Designing a small helical binder for sirohydrochlorin cobaltochelatase

A proline set within a helix marks this site on sirohydrochlorin cobaltochelatase from Acidobacteriota. Around its ring lie aliphatic side chains, several arginines and a neighbouring strand. The binder is a 67-residue miniprotein. All structures and binding effects described here are predicted by computation, and none is measured.

Target sequence: MSVKTAIIVFAHGSSVESANEAVRSVTAAVAQSGGFGLVETAFLELASPDLPEAVARVAGKGAVHVIVAPYFLTLGIHLQRDLPRIIADILRRHPGLRIEVTEPLDGHPALRDIVLDRVKKALEC

Starting binder sequence: QPPLTPDSFLQVFAIFHREQYRANGGSAETVDAAVAATLRDPDARRAMDRRVYFEVLGDPEAFYRRQ

Here is the predicted structure of the unmutated complex.
């Protein structure tokens, strides 16, 4: 039996709902392009689900392994401390679960390419 | 709050250690090596365990209650 892995794209959340929908669109694209059958979007605040609820949803669908992908340029000083606390609370509720947290976006070479692409398109006007 | 299982504690330990390493300018390529080095060094491991109980779990007495 293969291990059931869920992907959670984890963003800050915004009172501007179009920003939250943009993150959900990224999650859908990751699912489609990566062939992941169990995906959720989670938000730190201002939008649902939060990370504990997103984990509960995928665990309820049989996930035993969760990869949290932070959709942040950087986690910032508060979240660097607070994310392990959130994960500890989740693992108290789900003691058999495996949770990994990937790096946030900053430092990935694709970001340089994205910025350059945007600049080049602006120069074409 | 129920206590973390030993396996769950190690997961929190690893996540916290990695985030602290990244915060200090560590690269992704060296993060896993840094965690492994800490686990191999009993004094470094004990120091990081203390930080997890004090800073992450907010339960310093659990650190002292271990066998």
């Amino acid at each position: 039996m293969s291990v059931k892995t869920a992907i959670i794209v984890f963003a800050h959340g915004s009172s501007v709902e179009s920003a939250n929908e943009a993150v959900r669109s990224v999650t859908a694209a990751v699912a489609q392009s990566g062939g992941f059958g169990l995906v959720e979007t989670a938000f730190l605040e201002l939008a649902s689900p939060d990370l504990p609820e997103a984990v509960a949803r995928v665990a309820g669908k049989g996930a035993v392994h969760v990869i949290v992908a932070p959709y942040f340029l950087t986690l910032g000083i508060h979240l660097q401390r607070d994310l392990p606390r959130i994960i500890a609370d989740i693992l108290r509720r789900h003691p058999g679960l495996r949770i990994e947290v990937t790096e946030p976006l900053d430092g990935h070479p694709a970001l340089r390419d994205i910025v350059l692409d945007r600049v080049k398109k602006a120069l074409e006007c | 709050q129920p206590p973390l299982t030993p396996d769950s504690f190690l997961q929190v330990f690893a996540i916290f250690h990695r985030e602290q390493y990244r915060a200090n300018g560590g690269s992704a390529e060296t993060v896993d090596a840094a965690v492994a080095a800490t686990l191999r060094d009993p004094d470094a491991r004990r120091a990081m365990d203390r930080r997890v109980y004090f800073e992450v779990l907010g339960d310093p007495e659990a650190f002292y209650r271990r066998q």

In the starting model, the binder's first helix runs along the target surface from Leu91 to that proline, Pro84. The binder's N-terminal loop lies against target Arg92, and its third helix meets target Arg85. Each round edits the incumbent, the best design so far, and is judged against it.

Round 1. With leucine in place of Val35, in the binder's second helix, predicted affinity is higher. Neither side chain keeps a steady contact with the target, so the interface does not explain the gain. Leucine generally suits a helix better than the beta-branched valine and may steady the binder's own fold. The edit is carried forward in the new incumbent.

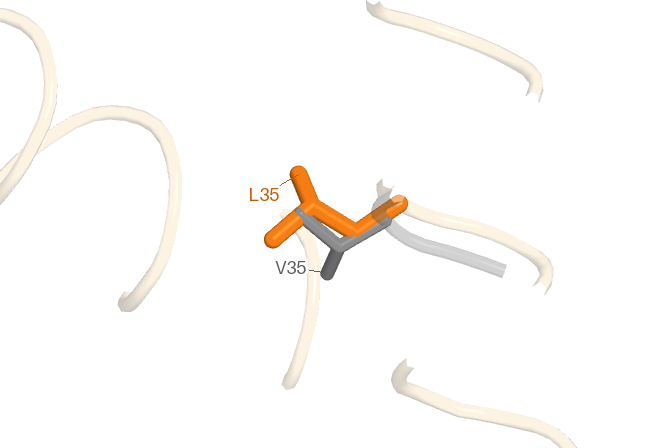
Leucine in place of binder Val35, with the old side chain gray and the new one orange; target residues, blue in these close-ups, are too distant to appear here. In every panel, a dashed line is a polar contact in that particular model; a bond that most other predictions lack is treated as absent in the text.

Round 2. Tryptophan in place of Ser8, in the binder's first helix, makes the modelled interaction far weaker. The serine sits against target Leu91, whereas the variant has no reliable bound arrangement. Although a leucine might seem a good partner for an aromatic ring, the likely reading is that the helix lies too close to the target here to admit an indole. Ser8 stays.

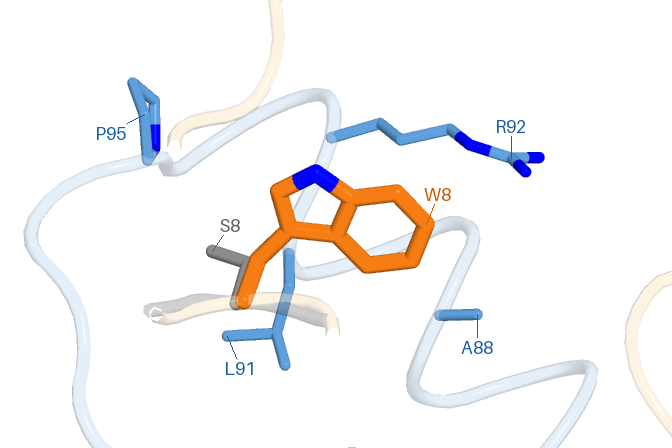
Tryptophan in place of binder Ser8, near target Ala88, Leu91, Arg92 and Pro95.

Round 3. The binder takes glutamine in place of Glu19 and arginine in place of Glu55, and the modelled interface deteriorates sharply. In the incumbent, Glu19 of the first helix rests on target Leu75 and Gln80, while Glu55 of the third helix makes a backbone hydrogen bond with target Arg85. The variant cannot be placed with confidence. A positive charge at position 55 could be repelled by the target's arginines, but the effects of the two edits cannot be separated, and both are dropped.

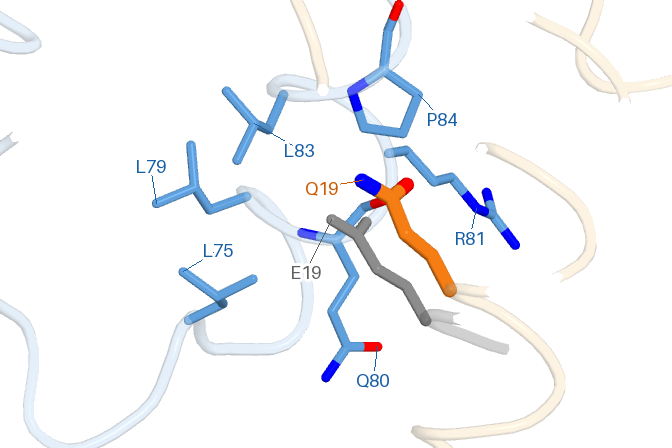
Glutamine in place of binder Glu19, overlaid on the earlier pose near target Leu75, Gln80 and Pro84.

Round 4. Aspartate in place of Gln1, at the tip of the binder's N-terminal loop, leaves predicted affinity essentially unchanged. Both residues lie against target Arg92, and the added negative charge yields no salt bridge. A chain end is often mobile and well solvated, which may explain the indifference. The incumbent keeps Gln1.

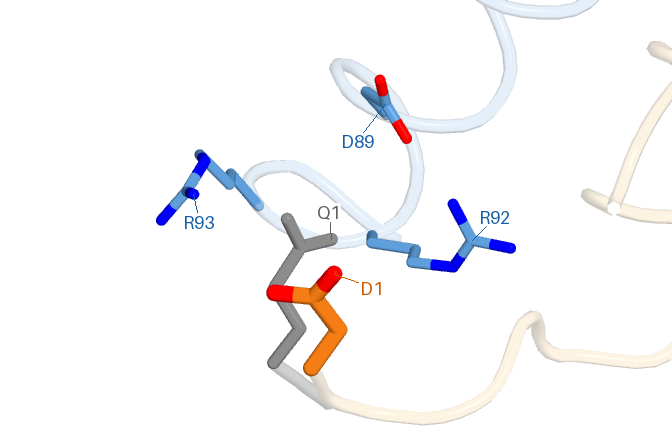
Aspartate in place of binder Gln1, beside target Asp89, Arg92 and Arg93.

Round 5. With isoleucine in place of Gln11, in the binder's first helix, predicted affinity is much lower. The glutamine leans on target Leu91 and hydrogen bonds to the backbone of target Leu97 and Ile99. Isoleucine can offer a nonpolar surface but no side-chain hydrogen bonds, and the variant finds no dependable position on the target. The amide therefore appears to anchor the helix to the edge of the target's strand, and Gln11 is retained.

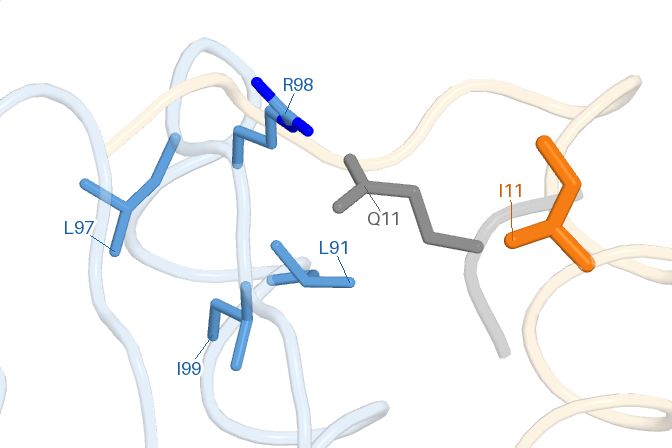
Isoleucine in place of binder Gln11, overlaid on the earlier pose near target Leu91, Leu97, Arg98 and Ile99.

Round 6. Glutamate in place of Gln1 and phenylalanine in place of Ser8 together weaken the modelled interaction greatly. These binder positions previously touch target Arg92 and Leu91, respectively, but the new complex is too uncertain for its contacts to be read. Since an acid at position 1 is tolerated in round 4 and a large ring at position 8 is not in round 2, suspicion falls on phenylalanine, although it is not tested alone. Neither edit is kept.

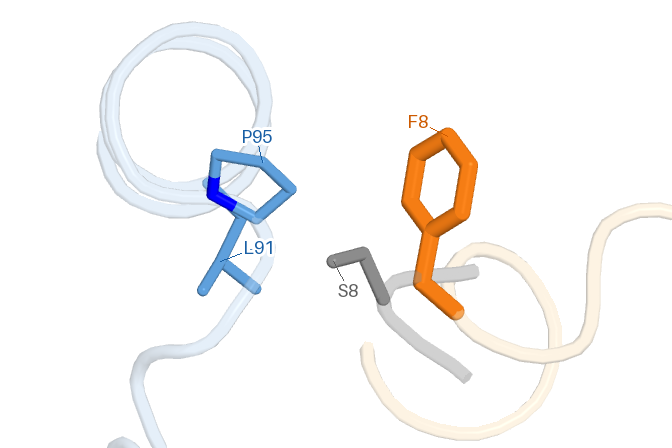
Phenylalanine in place of binder Ser8, overlaid on the earlier pose near target Leu91 and Pro95.

Round 7. The binder's N-terminal loop receives alanine in place of Pro2 and tyrosine in place of Leu4, and predicted affinity is far lower. In the incumbent, Pro2 touches target Arg92, and Leu4 nestles among target Ala88, Leu91 and Arg92. No trustworthy binding geometry emerges for the variant. Losing the proline may loosen the loop, or tyrosine may be too long for the space that leucine fills. The original loop stays.

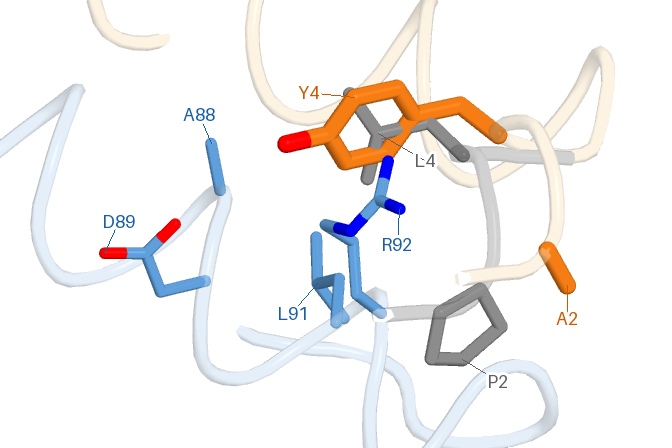
Tyrosine in place of binder Leu4 and alanine in place of binder Pro2, near target Ala88, Asp89, Leu91 and Arg92.

Round 8. Glycine in place of Ile15, midway along the binder's first helix, causes a severe deterioration of the modelled interface. The isoleucine covers a hydrophobic patch formed by target Pro84, Ile87 and Val101, spanning helix and strand. With glycine, the binder's placement becomes uncertain. Removing the side chain probably leaves a cavity and also makes the helix more flexible, so either cost could contribute. Ile15 remains.

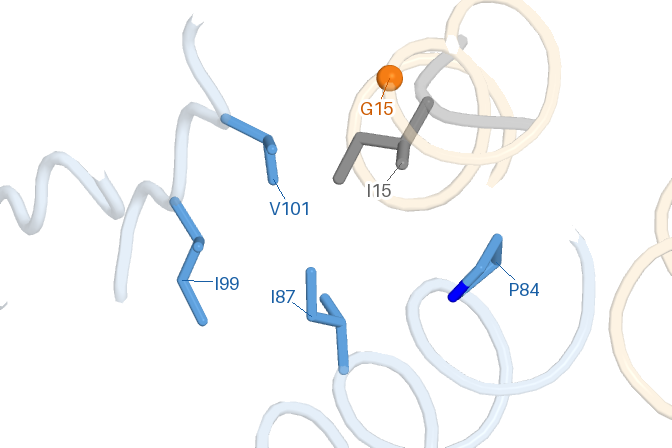
Glycine in place of binder Ile15, overlaid on the earlier pose near target Pro84, Ile87, Ile99 and Val101.

Round 9. When the binder carries methionine in place of Val12, the modelled interaction gets much weaker. The valine, on the first helix, faces target Ala88, and the variant has no well-defined docking position. Both side chains are nonpolar, so shape is the likelier cause. A small target residue such as alanine lets the helices approach closely, which may leave room for valine but not for a longer chain. The edit is discarded.

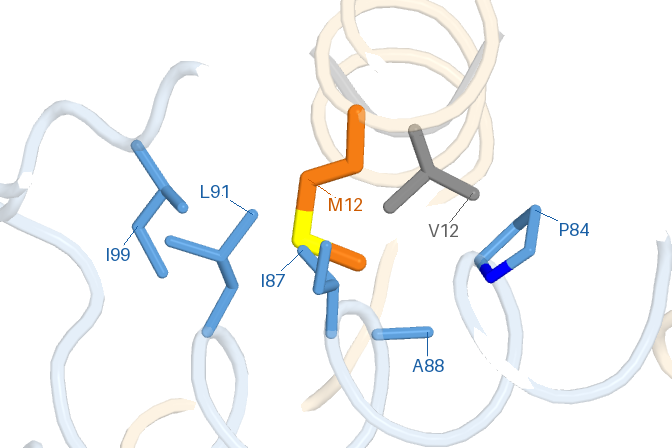
Methionine in place of binder Val12, overlaid on the earlier pose near target Pro84, Ile87, Ala88 and Leu91.

Round 10. Leucine in place of Thr5 and aspartate in place of Gln11 give a much lower predicted affinity. Binder Thr5, in the loop just before the first helix, only grazes target Pro95, whereas binder Gln11 bonds to the target backbone at Leu97 and Ile99. The variant yields no credible complex. Aspartate is shorter than glutamine and lacks its hydrogen-bond donor, which would fit round 5, but the leucine may also contribute. The incumbent stands.

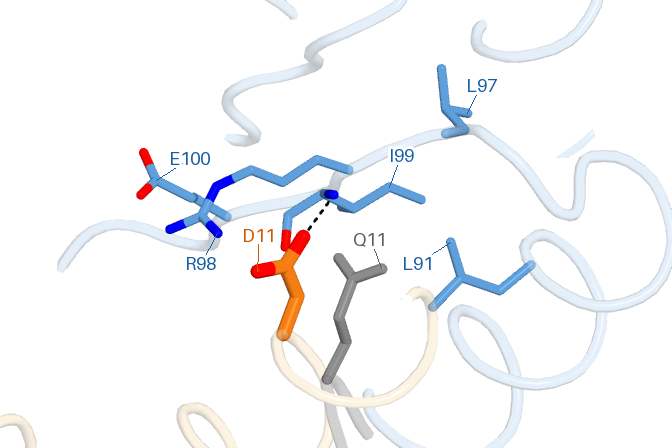
Aspartate in place of binder Gln11, near target Leu91, Leu97, Arg98 and Ile99.

Round 11. With leucine in place of Phe16 and tyrosine in place of Val56, the modelled interface deteriorates markedly. These residues, from the binder's first and third helices, both meet target Pro84 in the incumbent, and Val56 also lies against target Arg85 and makes a backbone hydrogen bond with it. The variant's position is unresolved. Shrinking one side chain while enlarging the other plausibly spoils the fit around the proline, though their shares are unknown. Both edits are set aside.

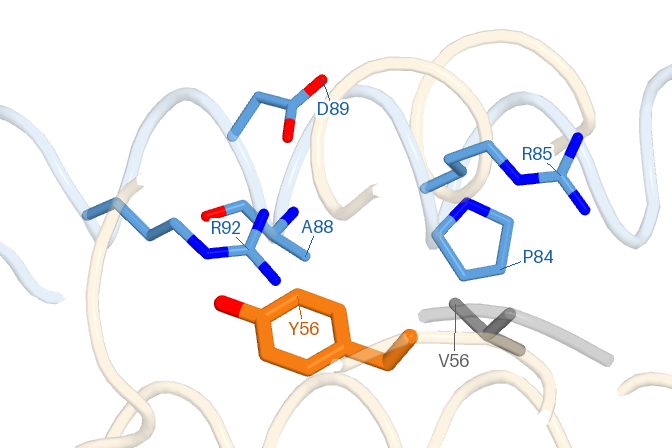
Tyrosine in place of binder Val56, overlaid on the earlier pose near target Pro84, Arg85 and Ala88.

Round 12. Glutamine in place of Pro3 and tryptophan in place of Leu57 make the modelled interaction far weaker. Pro3, in the binder's N-terminal loop, has no lasting target contact, and Leu57, in its third helix, only brushes target Ala88 and Arg92. No convincing bound model results. These sparse contacts do not explain so large a loss, which might come from a change in loop shape or from crowding by the indole. Neither edit is carried forward.

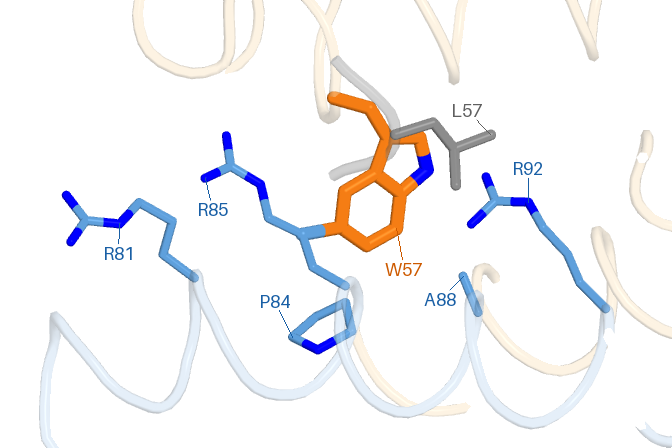
Tryptophan in place of binder Leu57, near target Pro84, Arg85, Ala88 and Arg92.

Round 13. The first helix of the binder takes tryptophan in place of Gln11 and serine in place of Ala23, and predicted affinity is again much lower. Ala23 makes only a glancing contact with target Gln80, while Gln11 supplies the hydrogen bonds to the target backbone. The variant cannot be docked reliably. Serine is not tested alone, but isoleucine, aspartate and tryptophan at position 11 all accompany large losses, suggesting a need for glutamine's reach and amide group. The incumbent is unchanged.

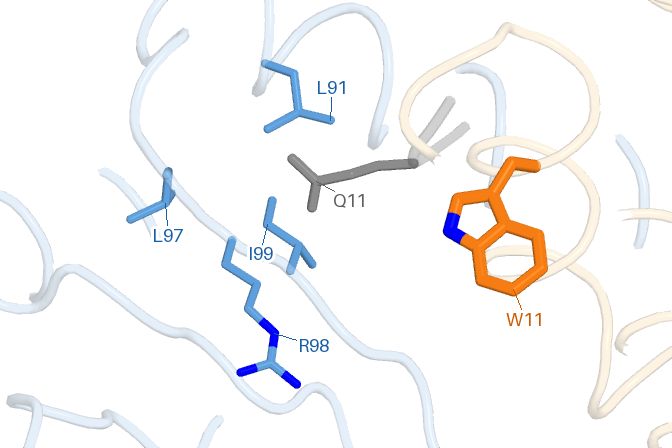
Tryptophan in place of binder Gln11, overlaid on the earlier pose near target Leu91, Leu97, Arg98 and Ile99.

Round 14. Tyrosine in place of Phe16 weakens the modelled interaction greatly. The binder's phenylalanine rests on target Pro84, but the tyrosine holds no steady target contact. Binder Glu19 also loses touch with target Leu75, and binder Val56 loses its backbone hydrogen bond with target Arg85. The added hydroxyl may be hard to accommodate in a snug nonpolar space, shifting the binder as a whole. Together with round 11, this suggests a close fit for phenylalanine, which is retained.

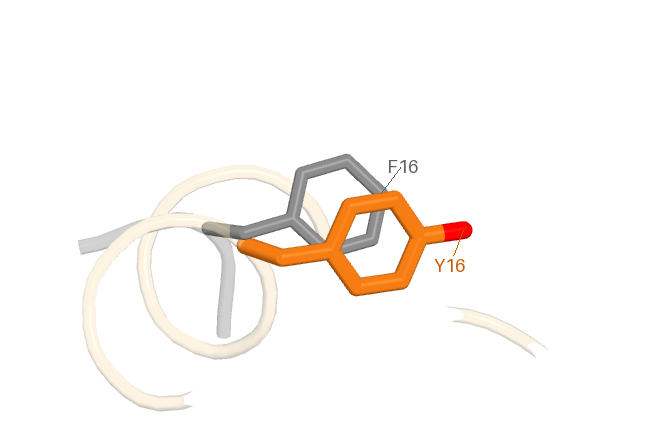
Tyrosine in place of binder Phe16, with the old binder overlaid on the new pose and no target residue near enough to be drawn.

Round 15. With aspartate in place of Glu55, in the binder's third helix, predicted affinity is about the same. The backbone hydrogen bond with target Arg85 persists, and binder Pro2 gains one with target Arg92, to no evident benefit. A contact made through the main chain should care little about side-chain length, and this edit also preserves the negative charge that round 3 reverses. Glu55 stays.

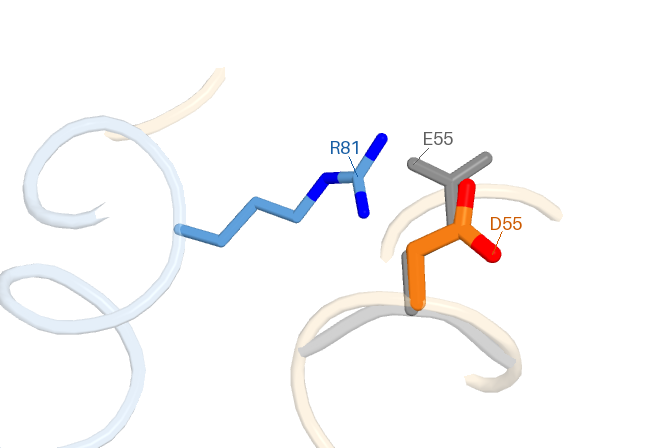
Aspartate in place of binder Glu55, beside target Arg81.

Round 16. Tryptophan in place of Leu57, this time alone, makes the modelled interface deteriorate severely. The binder's light contact with target Ala88 and Arg92 gives way to a complex with no dependable arrangement. This edit is thus enough to produce a loss like that of round 12, without any change at binder Pro3. A marginal contact need not mean spare room, since the indole may crowd the target or disturb the binder's own packing. Leu57 is kept.

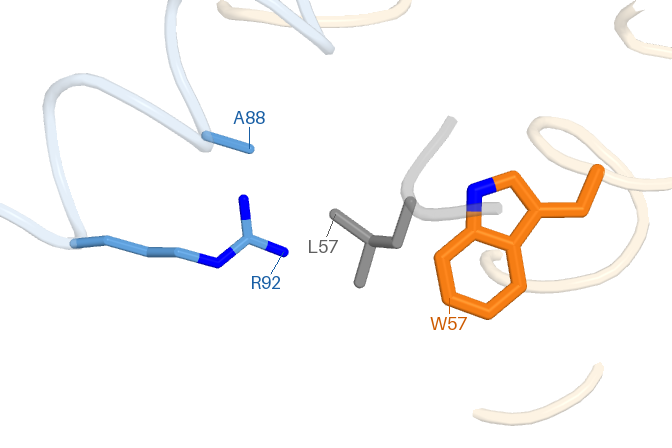
Tryptophan in place of binder Leu57, overlaid on the earlier pose near target Ala88 and Arg92.

Round 17. Isoleucine in place of Glu19 and arginine in place of Asn24, both in the binder's first helix, make the modelled interaction much stronger. Ile19 keeps the glutamate's contacts with target Leu75 and Gln80 and also reaches target Pro84, which binder Ile15 no longer touches. Binder Pro2 gains a backbone hydrogen bond with target Arg92. Position 24 has no steady target contact before or after. Exchanging a charge for a hydrophobic side chain beside a leucine and a proline is a plausible source of the gain, and one that the polar glutamine of round 3 would not provide. Arginine could still help through helix stability or overall charge, so the credit belongs to the pair. Both edits enter the new incumbent.

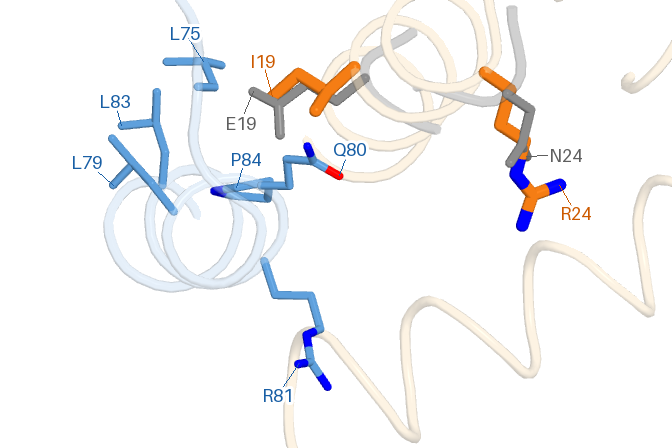
The binder with isoleucine in place of Glu19 and arginine in place of Asn24, shown around target Leu75, Leu79, Gln80 and Pro84.

Round 18. With glutamate in place of Leu57, predicted affinity is lower. Where the leucine only skims target Ala88 and Arg92, the glutamate forms a salt bridge with Arg92, and binder Val12 gains contact with target Pro84. Binder Val56, however, gives up its packing against target Pro84 and Arg85, touching Ala88 and making a backbone hydrogen bond with Arg92 instead. The third helix appears to slide along the target, and an exposed ion pair may not repay the lost packing. The edit is not kept.

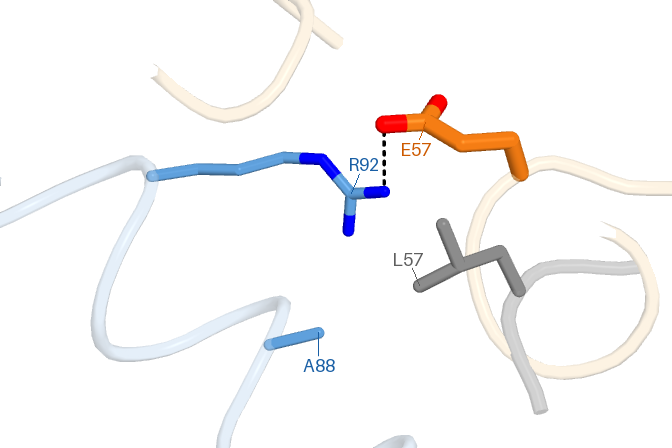
Glutamate in place of binder Leu57, beside target Ala88 and Arg92.

The best design overall is the incumbent from round 17, with leucine in place of Val35, isoleucine in place of Glu19 and arginine in place of Asn24. Its predicted affinity is much higher than that of the starting binder, and its interface is modelled with confidence.

Final binder sequence: QPPLTPDSFLQVFAIFHRIQYRARGGSAETVDAALAATLRDPDARRAMDRRVYFEVLGDPEAFYRRQ

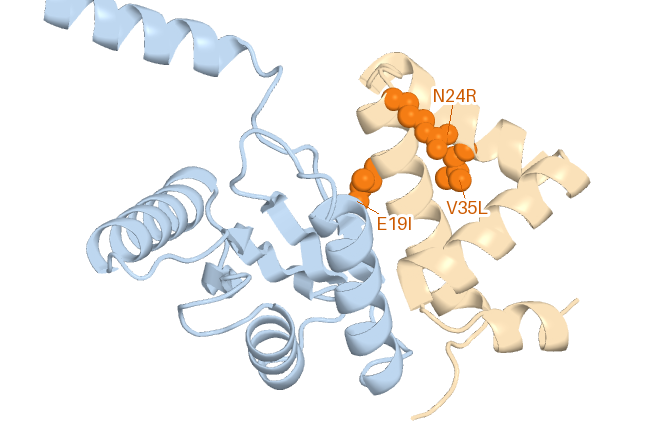
The whole final complex, with the target pale blue, the binder pale orange and the side chains that differ from the start shown as orange spheres.

Against this target, the predictions favor a closely fitted nonpolar face secured by a precise polar anchor. Binder Gln11 provides that anchor, its amide bonding to the target backbone at Leu97 and Ile99. Binder Ile15 supplies aliphatic bulk against target Ile87 and Val101, while binder Phe16, Ile19 and Val56 surround target Pro84. Near target Ala88 and Leu91, the favored binder residues are a small serine at position 8, a compact valine at 12 and the original leucine at 4. At the rim of the final model, binder Arg18 and Arg22 form salt bridges with target Glu103, though no round tests them. Away from the interface, leucine is preferred to valine at binder position 35.

The predictions argue against large rings at binder positions 8 and 57, a longer chain at 12, loss of the side chain at 15, a hydroxyl on the ring at 16 and replacement of Gln11. Acids added to the binder near target Arg92 bring no predicted gain, even when a salt bridge forms. What the models favor is hydrophobic coverage of target Pro84 and Leu75, achieved without crowding the close fit along the rest of the binder's first helix.